The target is a glutaredoxin domain-containing protein from Bdelloidea.

Target sequence: MSGSTKNFVNNKVSARRIMVFGKSKDPDSHQVKQILEQYLLPKDSYEWIDIETRQDCKQMENYFRTLCFTDRRQTPYIFIDQLYFGSLFELNLSHKDGSLKNVLLK

Starting nanobody, numbered sequentially like the target: DVQLVESGGGLVQAGGSLRLSCAASGFTFSDYIMYWGRQAPGKGREWVSGIIRSGDFAAYASSVKGRFTISRDNAKNTLYLQMNNLKPEDTALYYCVKDKYPGGALLFSADGYLYWGQGTQVTVSS

Here is the predicted structure of the unmutated complex.
């Protein structure tokens, strides 16, 4: 894994409170984007990055898997406050529960 | 102390059904999103299902959707998993799981933020 890929991910995760790495062809990534757009997040606190066409996409996904609790091989990867939050499963549960607002809009 | 005690596992033939229960104590059960996780032999842990505090919405892993149903009884502090049309690949140790924080899955990436029960074994023979 190249140091530049790891540095890129770490810098992005540090620069935005809510950082999402997704793929435009991935239905789960699309659904996460749609959920987050409902919260009207400040643009300086939220970023969504498409990794699908990047040269280092595979390296980036390998790095993400070292950060995930479960054996997760698919986008999206959601980071909040520099920590891995989850993917669609976790976000949608929190969204439907009504607790996601408190997480996102601190 | 938080306690999560799973039961209802066993040996079943493919196509069969089992219902798992998780008795919860040591916390206000109704304040937490609850989950079922599993770990097959030689594999990492994976999510199976989760259910919101009210019980009105549930999410499922794609491998079990349409076959498994999570539910909760907040008055009895009990979480359930109805497993139908079981397959050999469902063989695993099944865990009841609680987030450290009410109403949120803030830090799924760290074991210190999740409480896992001891698990109940489900074995599906072909």
């Amino acid at each position: 894994m190249s140091g530049s890929t790891k540095n890129f991910v770490n810098n992005k995760v540090s620069a935005r409170r809510i950082m999402v790495f997704g793929k435009s062809k991935d239905p789960d990534s699309h659904q996460v984007k749609q959920i987050l757009e409902q919260y009207l997040l400040p643009k300086d606190s939220y970023e969504w990055i498409d990794i699908e066409t990047r040269q280092d996409c595979k390296q980036m996904e390998n790095y993400f898997r070292t950060l995930c609790f479960t054996d997760r091989r698919q986008t999206p990867y959601i980071f909040i406050d520099q920590l891995y939050f989850g993917s669609l499963f976790e976000l949608n549960l929190s969204h439907k529960d009504g607790s996601l607002k408190n997480v996102l809009l601190k | 102390d938080v306690q999560l005690v799973e039961s209802g596992g066993g040996l079943v033939q493919a196509g069969g059904s089992l219902r798992l229960s998780c008795a919860a104590s040591g916390f206000t059960f109704s304040d937490y999103i609850m989950y079922w996780g599993r770990q097959a032999p030689g594999k990492g842990r994976e999510w199976v299902s989760g259910i919101i505090r009210s019980g009105d919405f549930a999410a499922y892993a794609s491998s079990v959707k349409g076959r498994f149903t999570i539910s909760r009884d907040n008055a009895k502090n009990t979480l359930y998993l109805q497993m139908n049309n079981l397959k050999p690949e469902d063989t695993a140790l099944y865990y009841c799981v609680k987030d450290k924080y009410p109403g949120g899955a803030l830090l799924f990436s760290a074991d210190g933020y999740l409480y896992w029960g001891q698990g109940t074994q489900v074995t599906v023979s072909s």

All structures and changes in binding described here were computed, not measured.

## Variant 1

In F57Y+G104Q+L107W, the binder's F57 had rested on target L93 and K96, G104 had grazed target S94 and S99, and L107 had packed against target L83. The substitutions were predicted to be harmless but no help. Y57 added a hydrogen bond to target N92, while W107 shifted to target I80 and V103, perhaps just trading one hydrophobic contact for another.

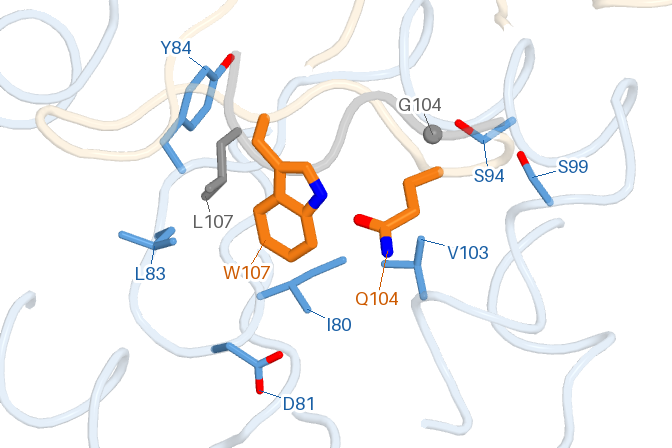
L107W and G104Q near target I80, L83 and V103, with old side chains gray, new ones orange and target residues blue. Only one of the repeated predictions is pictured each time, with dashes for its possible hydrogen bonds; only those that persist from model to model count as bonds in the text.

## Variant 2

Y35F+G50D+G104R changed binder Y35, which lay against target F89 and L93, and two glycines that hardly reached the target. Binding was predicted to weaken sharply. No reliable pose emerged, possibly because D50 put a charge beside that hydrophobic pair.

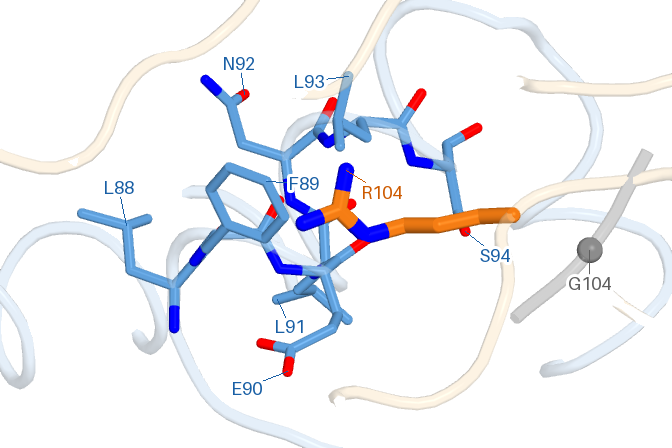
G104R overlaid on the earlier pose, near target E90 and S94.

## Variant 3

Before I33K+G103H+F108Y+S109W, binder I33, F108 and S109 touched target D97, E90 and Y84 respectively, and G103's backbone hydrogen-bonded to target S99. The modelled interface deteriorated badly, leaving no dependable pose. Large side chains may not have fitted where glycine and serine sat.

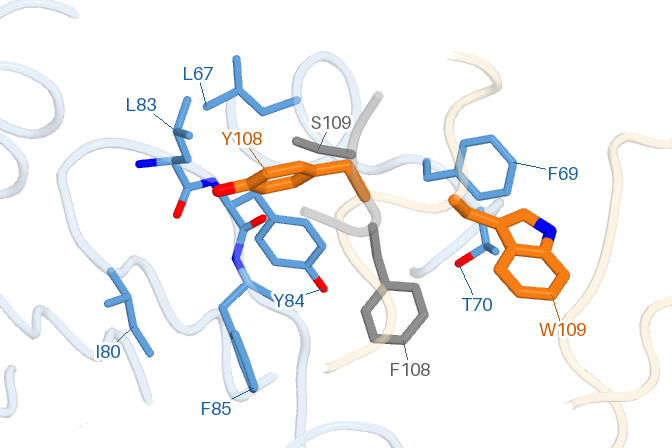
F108Y and S109W overlaid on the earlier pose, near target F69 and Y84.

## Variant 4

R53T+L106R+F108W+L114S replaced binder R53, which formed a salt bridge with target D97. L106 had skimmed target Y84 and F85, F108 had met E90, and L114 had met F69. This was expected to reduce affinity greatly. The binder's placement became uncertain, plausibly in part through loss of the salt bridge.

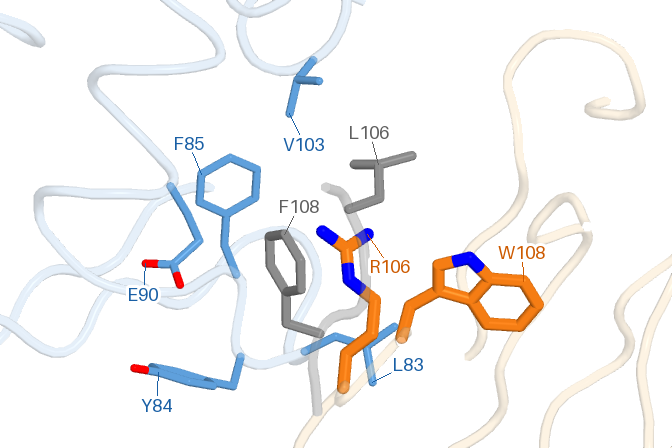
F108W and L106R near target Y84, F85 and E90.

## Variant 5

Y35E+I52V+F57H+G103I altered three binder residues around target L93, plus the glycine bonded to target S99. The combination was predicted to be very harmful. No convincing pose was found, and a glutamate facing target F89 and L93 was one likely cause.

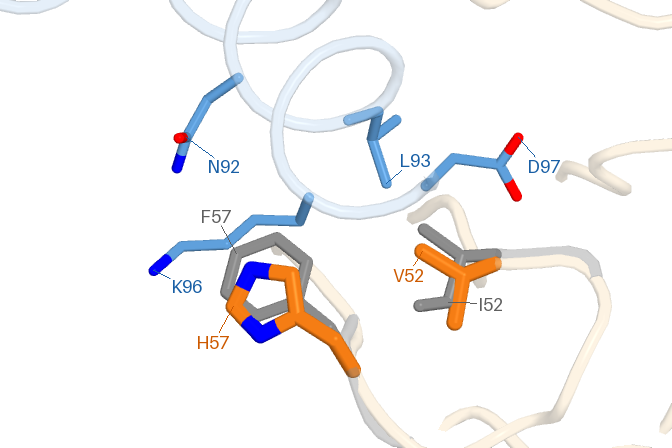
F57H and I52V overlaid on the earlier pose, near target L93 and K96.

## Variant 6

Y35R+I52Y+F57L+L107Y changed the same trio around target L93, along with the leucine on target L83. It was expected to hurt considerably. The pose was unresolved, suggesting that a positive charge at binder position 35 suited the hydrophobic patch no better than a negative one.

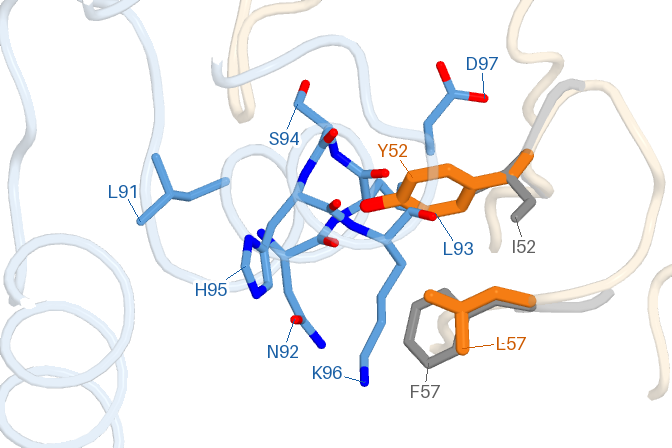
I52Y and F57L overlaid on the earlier pose, near target L93, K96 and D97.

## Variant 7

In I52T+F108D+D111P, binder I52 had contacted target L93, K96 and D97, F108 had leaned on E90, and D111 had brushed F69. The modelled interface improved, and this became the best design so far. T52 kept target K96 and D97, polar neighbours that may suit threonine, while binder I33 picked up target L93. Neither D108 nor P111 held a steady contact, so the contacts explained little of the gain.

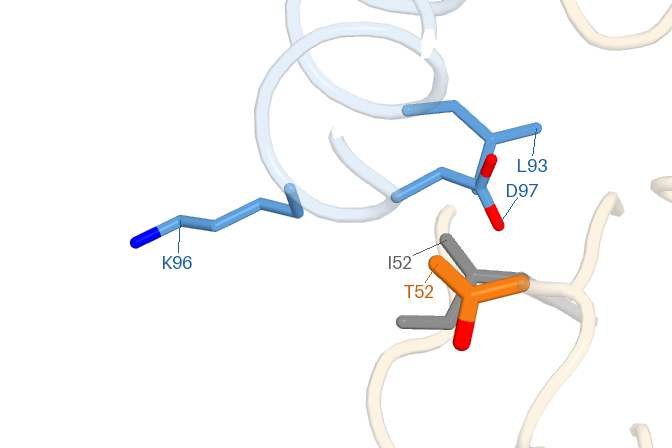
I52T beside target L93, K96 and D97.

## Variant 8

I33N+G50I+R53G+L107F replaced binder I33 and R53, both on target D97, and the lightly engaged G50 and L107. Predicted binding weakened drastically against the best design so far. No trustworthy pose remained, perhaps because the salt bridge was gone or isoleucine crowded position 50.

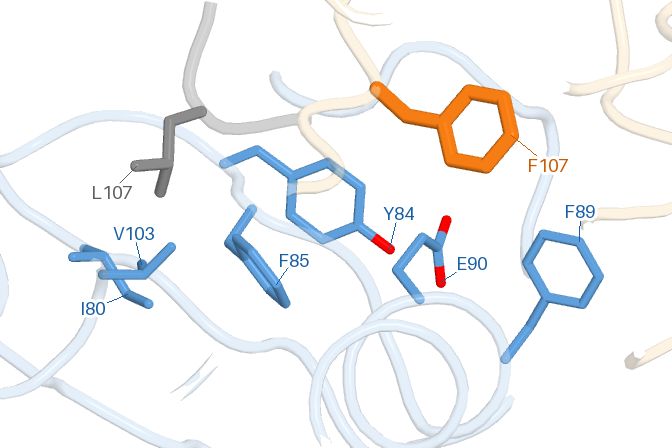
L107F overlaid on the earlier pose, near target Y84 and F85.

## Variant 9

Ahead of A59M+A105P+L107Y+D108V, binder A59 touched target F89, L107 grazed target L83 through F85, and A105 and D108 had no stable partners. The set was expected to enhance affinity and was carried forward. M59 spanned target F89, N92 and L93, although binder F57 lost L93. P105 met target E90, Y107 hydrogen-bonded to target D81, and V108 formed a backbone hydrogen bond with target Y84. Fuller coverage of the helix and closer attachment to the strand probably both contributed.

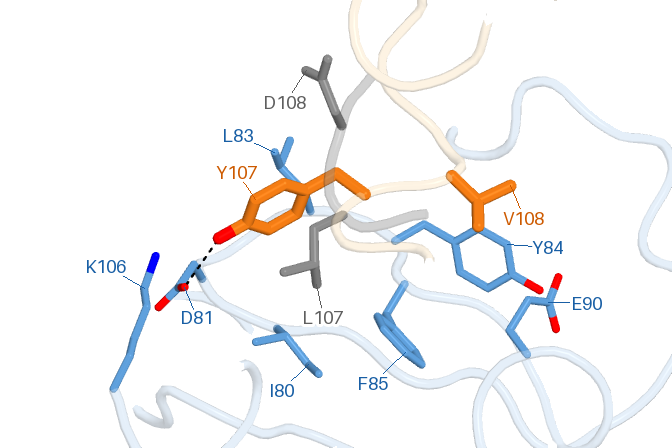
L107Y and D108V near target D81, L83, Y84 and E90.

## Variant 10

T52N+F57Q+M59I+P111V changed binder T52 and F57, both on target K96, M59 on the F89 patch, and P111, by then on target F69. The modelled interface deteriorated severely. Without a credible pose the cause was unclear, though branched isoleucine may have lacked methionine's flexible reach.

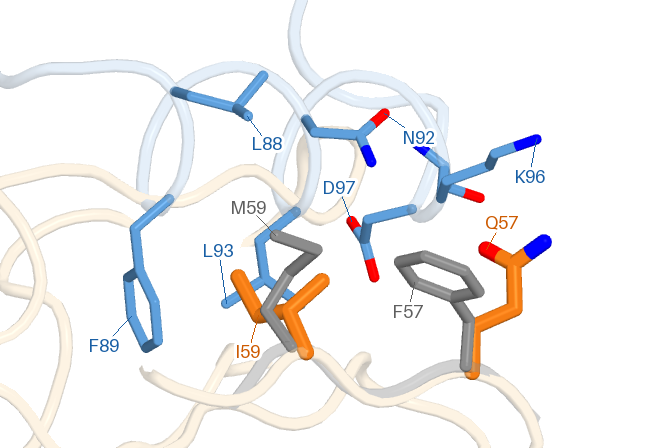
M59I and F57Q overlaid on the earlier pose, near target F89, L93 and K96.

## Variant 11

In Y35L+I51M+Y107I+V108Y, binder Y35 had covered target F89 and L93, I51 had skimmed L93, Y107 had bonded to D81, and V108 to Y84. Predicted affinity was essentially unchanged, so nothing was kept. L35 preserved both contacts, suggesting that an aromatic ring was unnecessary there. Both hydrogen bonds disappeared with no evident net cost.

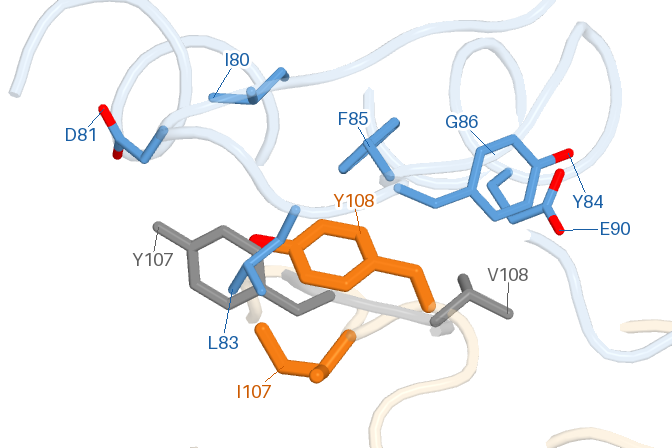
V108Y and Y107I near target D81, L83 and Y84.

## Variant 12

G50E+F57W+Y107N replaced binder G50, close to target F89 and L93, F57 on target K96, and Y107 on target D81 and L83. It was predicted to be highly harmful. The pose was again uncertain, consistent with position 50 having little room for a side chain.

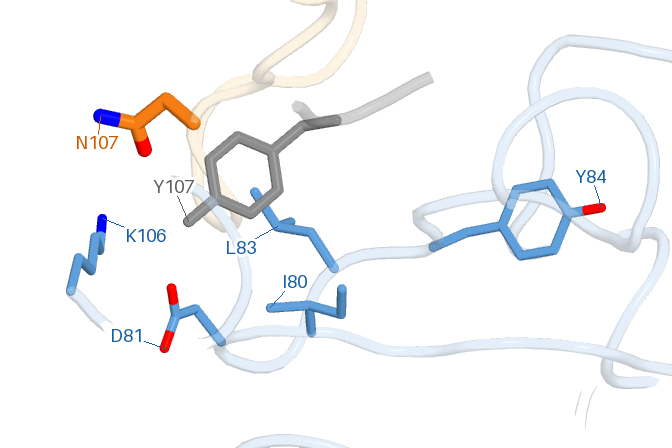
Y107N overlaid on the earlier pose, near target D81 and L83.

## Variant 13

Before Y35L+L106I+V108D, binder Y35 sat on target F89 and L93, L106 on V103, and V108 on Y84 and E90. The substitutions were predicted to strengthen binding, giving a new best design so far. L35 retained target F89, and I106's backbone bonded to target S94. D108 made backbone hydrogen bonds with target F69 and F85 and further bonds with T70, which may have outweighed the like charge of target E90 nearby. The same aspartate had found no steady partner in variant 7, so its role seemingly depended on the surrounding loop.

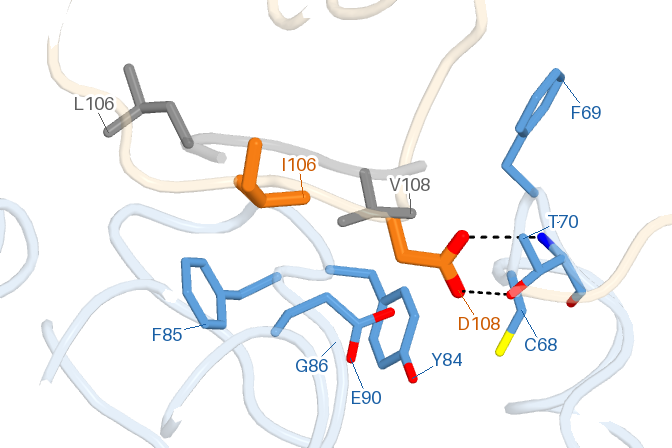
V108D and L106I near target F69, T70, F85 and E90.

## Variant 14

T52Q+S109A+L114D changed binder T52 on target K96 and D97, S109, which hydrogen-bonded to target Y84's backbone, and L114, just touching target F69. A large drop in affinity was expected. No firm pose emerged, and either the lost serine hydroxyl or the longer residue at 52 could have contributed.

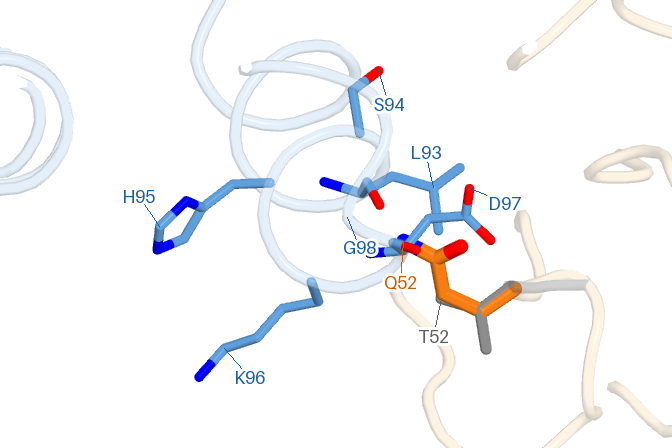
T52Q overlaid on the earlier pose, near target K96 and D97.

## Variant 15

In D99N+P102R+Y113S, binder D99 and P102 had lacked steady contacts, while Y113 had rested on target L83. Binding was predicted to stay about level, and the substitutions were dropped. None of the new residues held a contact, though binder P105 gained target S99. These positions were probably peripheral.

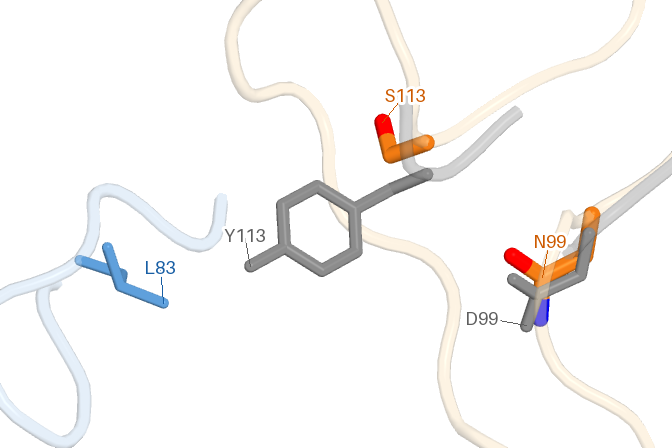
Y113S and D99N with target L83.

## Variant 16

I33R+I51Y+R53Y+D108L replaced binder I33 on target L93 and D97, I51 at the edge of L93, R53 with its salt bridge, and D108 with its bonds to target T70. This was expected to hurt greatly. No reliable pose survived, plausibly because two polar anchors were removed together.

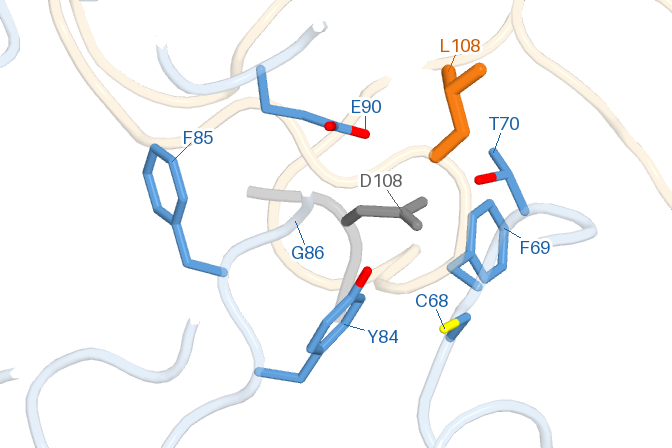
D108L overlaid on the earlier pose, near target F69, T70 and E90.

## The resulting design

Variant 13 was the best overall, with a confidently modelled interface and far better predicted binding than the start. It carried Y35L+I52T+A59M+A105P+L106I+L107Y+F108D+D111P.

Final sequence: DVQLVESGGGLVQAGGSLRLSCAASGFTFSDYIMLWGRQAPGKGREWVSGITRSGDFAMYASSVKGRFTISRDNAKNTLYLQMNNLKPEDTALYYCVKDKYPGGPIYDSAPGYLYWGQGTQVTVSS

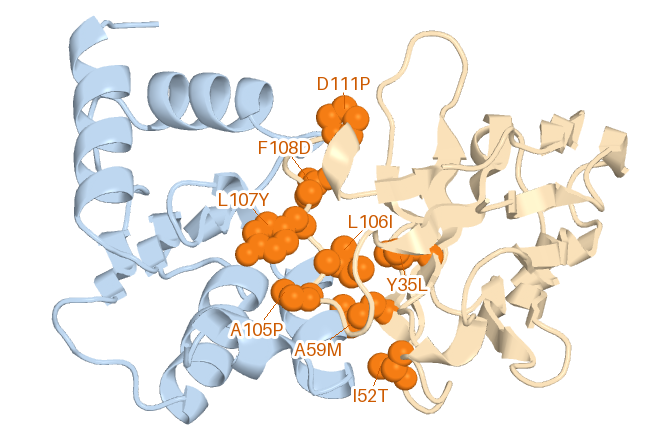
The whole final complex, with the target pale blue, the binder pale orange and substituted side chains as orange spheres.

## What the target wants

The predictions favored hydrophobic cover for target F89 and L93, supplied by binder I33, L35, W47 and M59. Beside it, they favored arginine at binder 53 to pair with target D97, a small threonine at 52, and phenylalanine or tyrosine at 57 against target K96. In CDR3, they favored small hydrogen-bonding residues, D108 and S109, against target T70, Y84 and F85. Binder R45, P111 and W116 packed on target F69.

The predictions argued against charge at binder 33 or 35, enlarging G50 or G103, and replacing R53 or S109. Every substitution came with others, however, so each single-position preference remains an inference.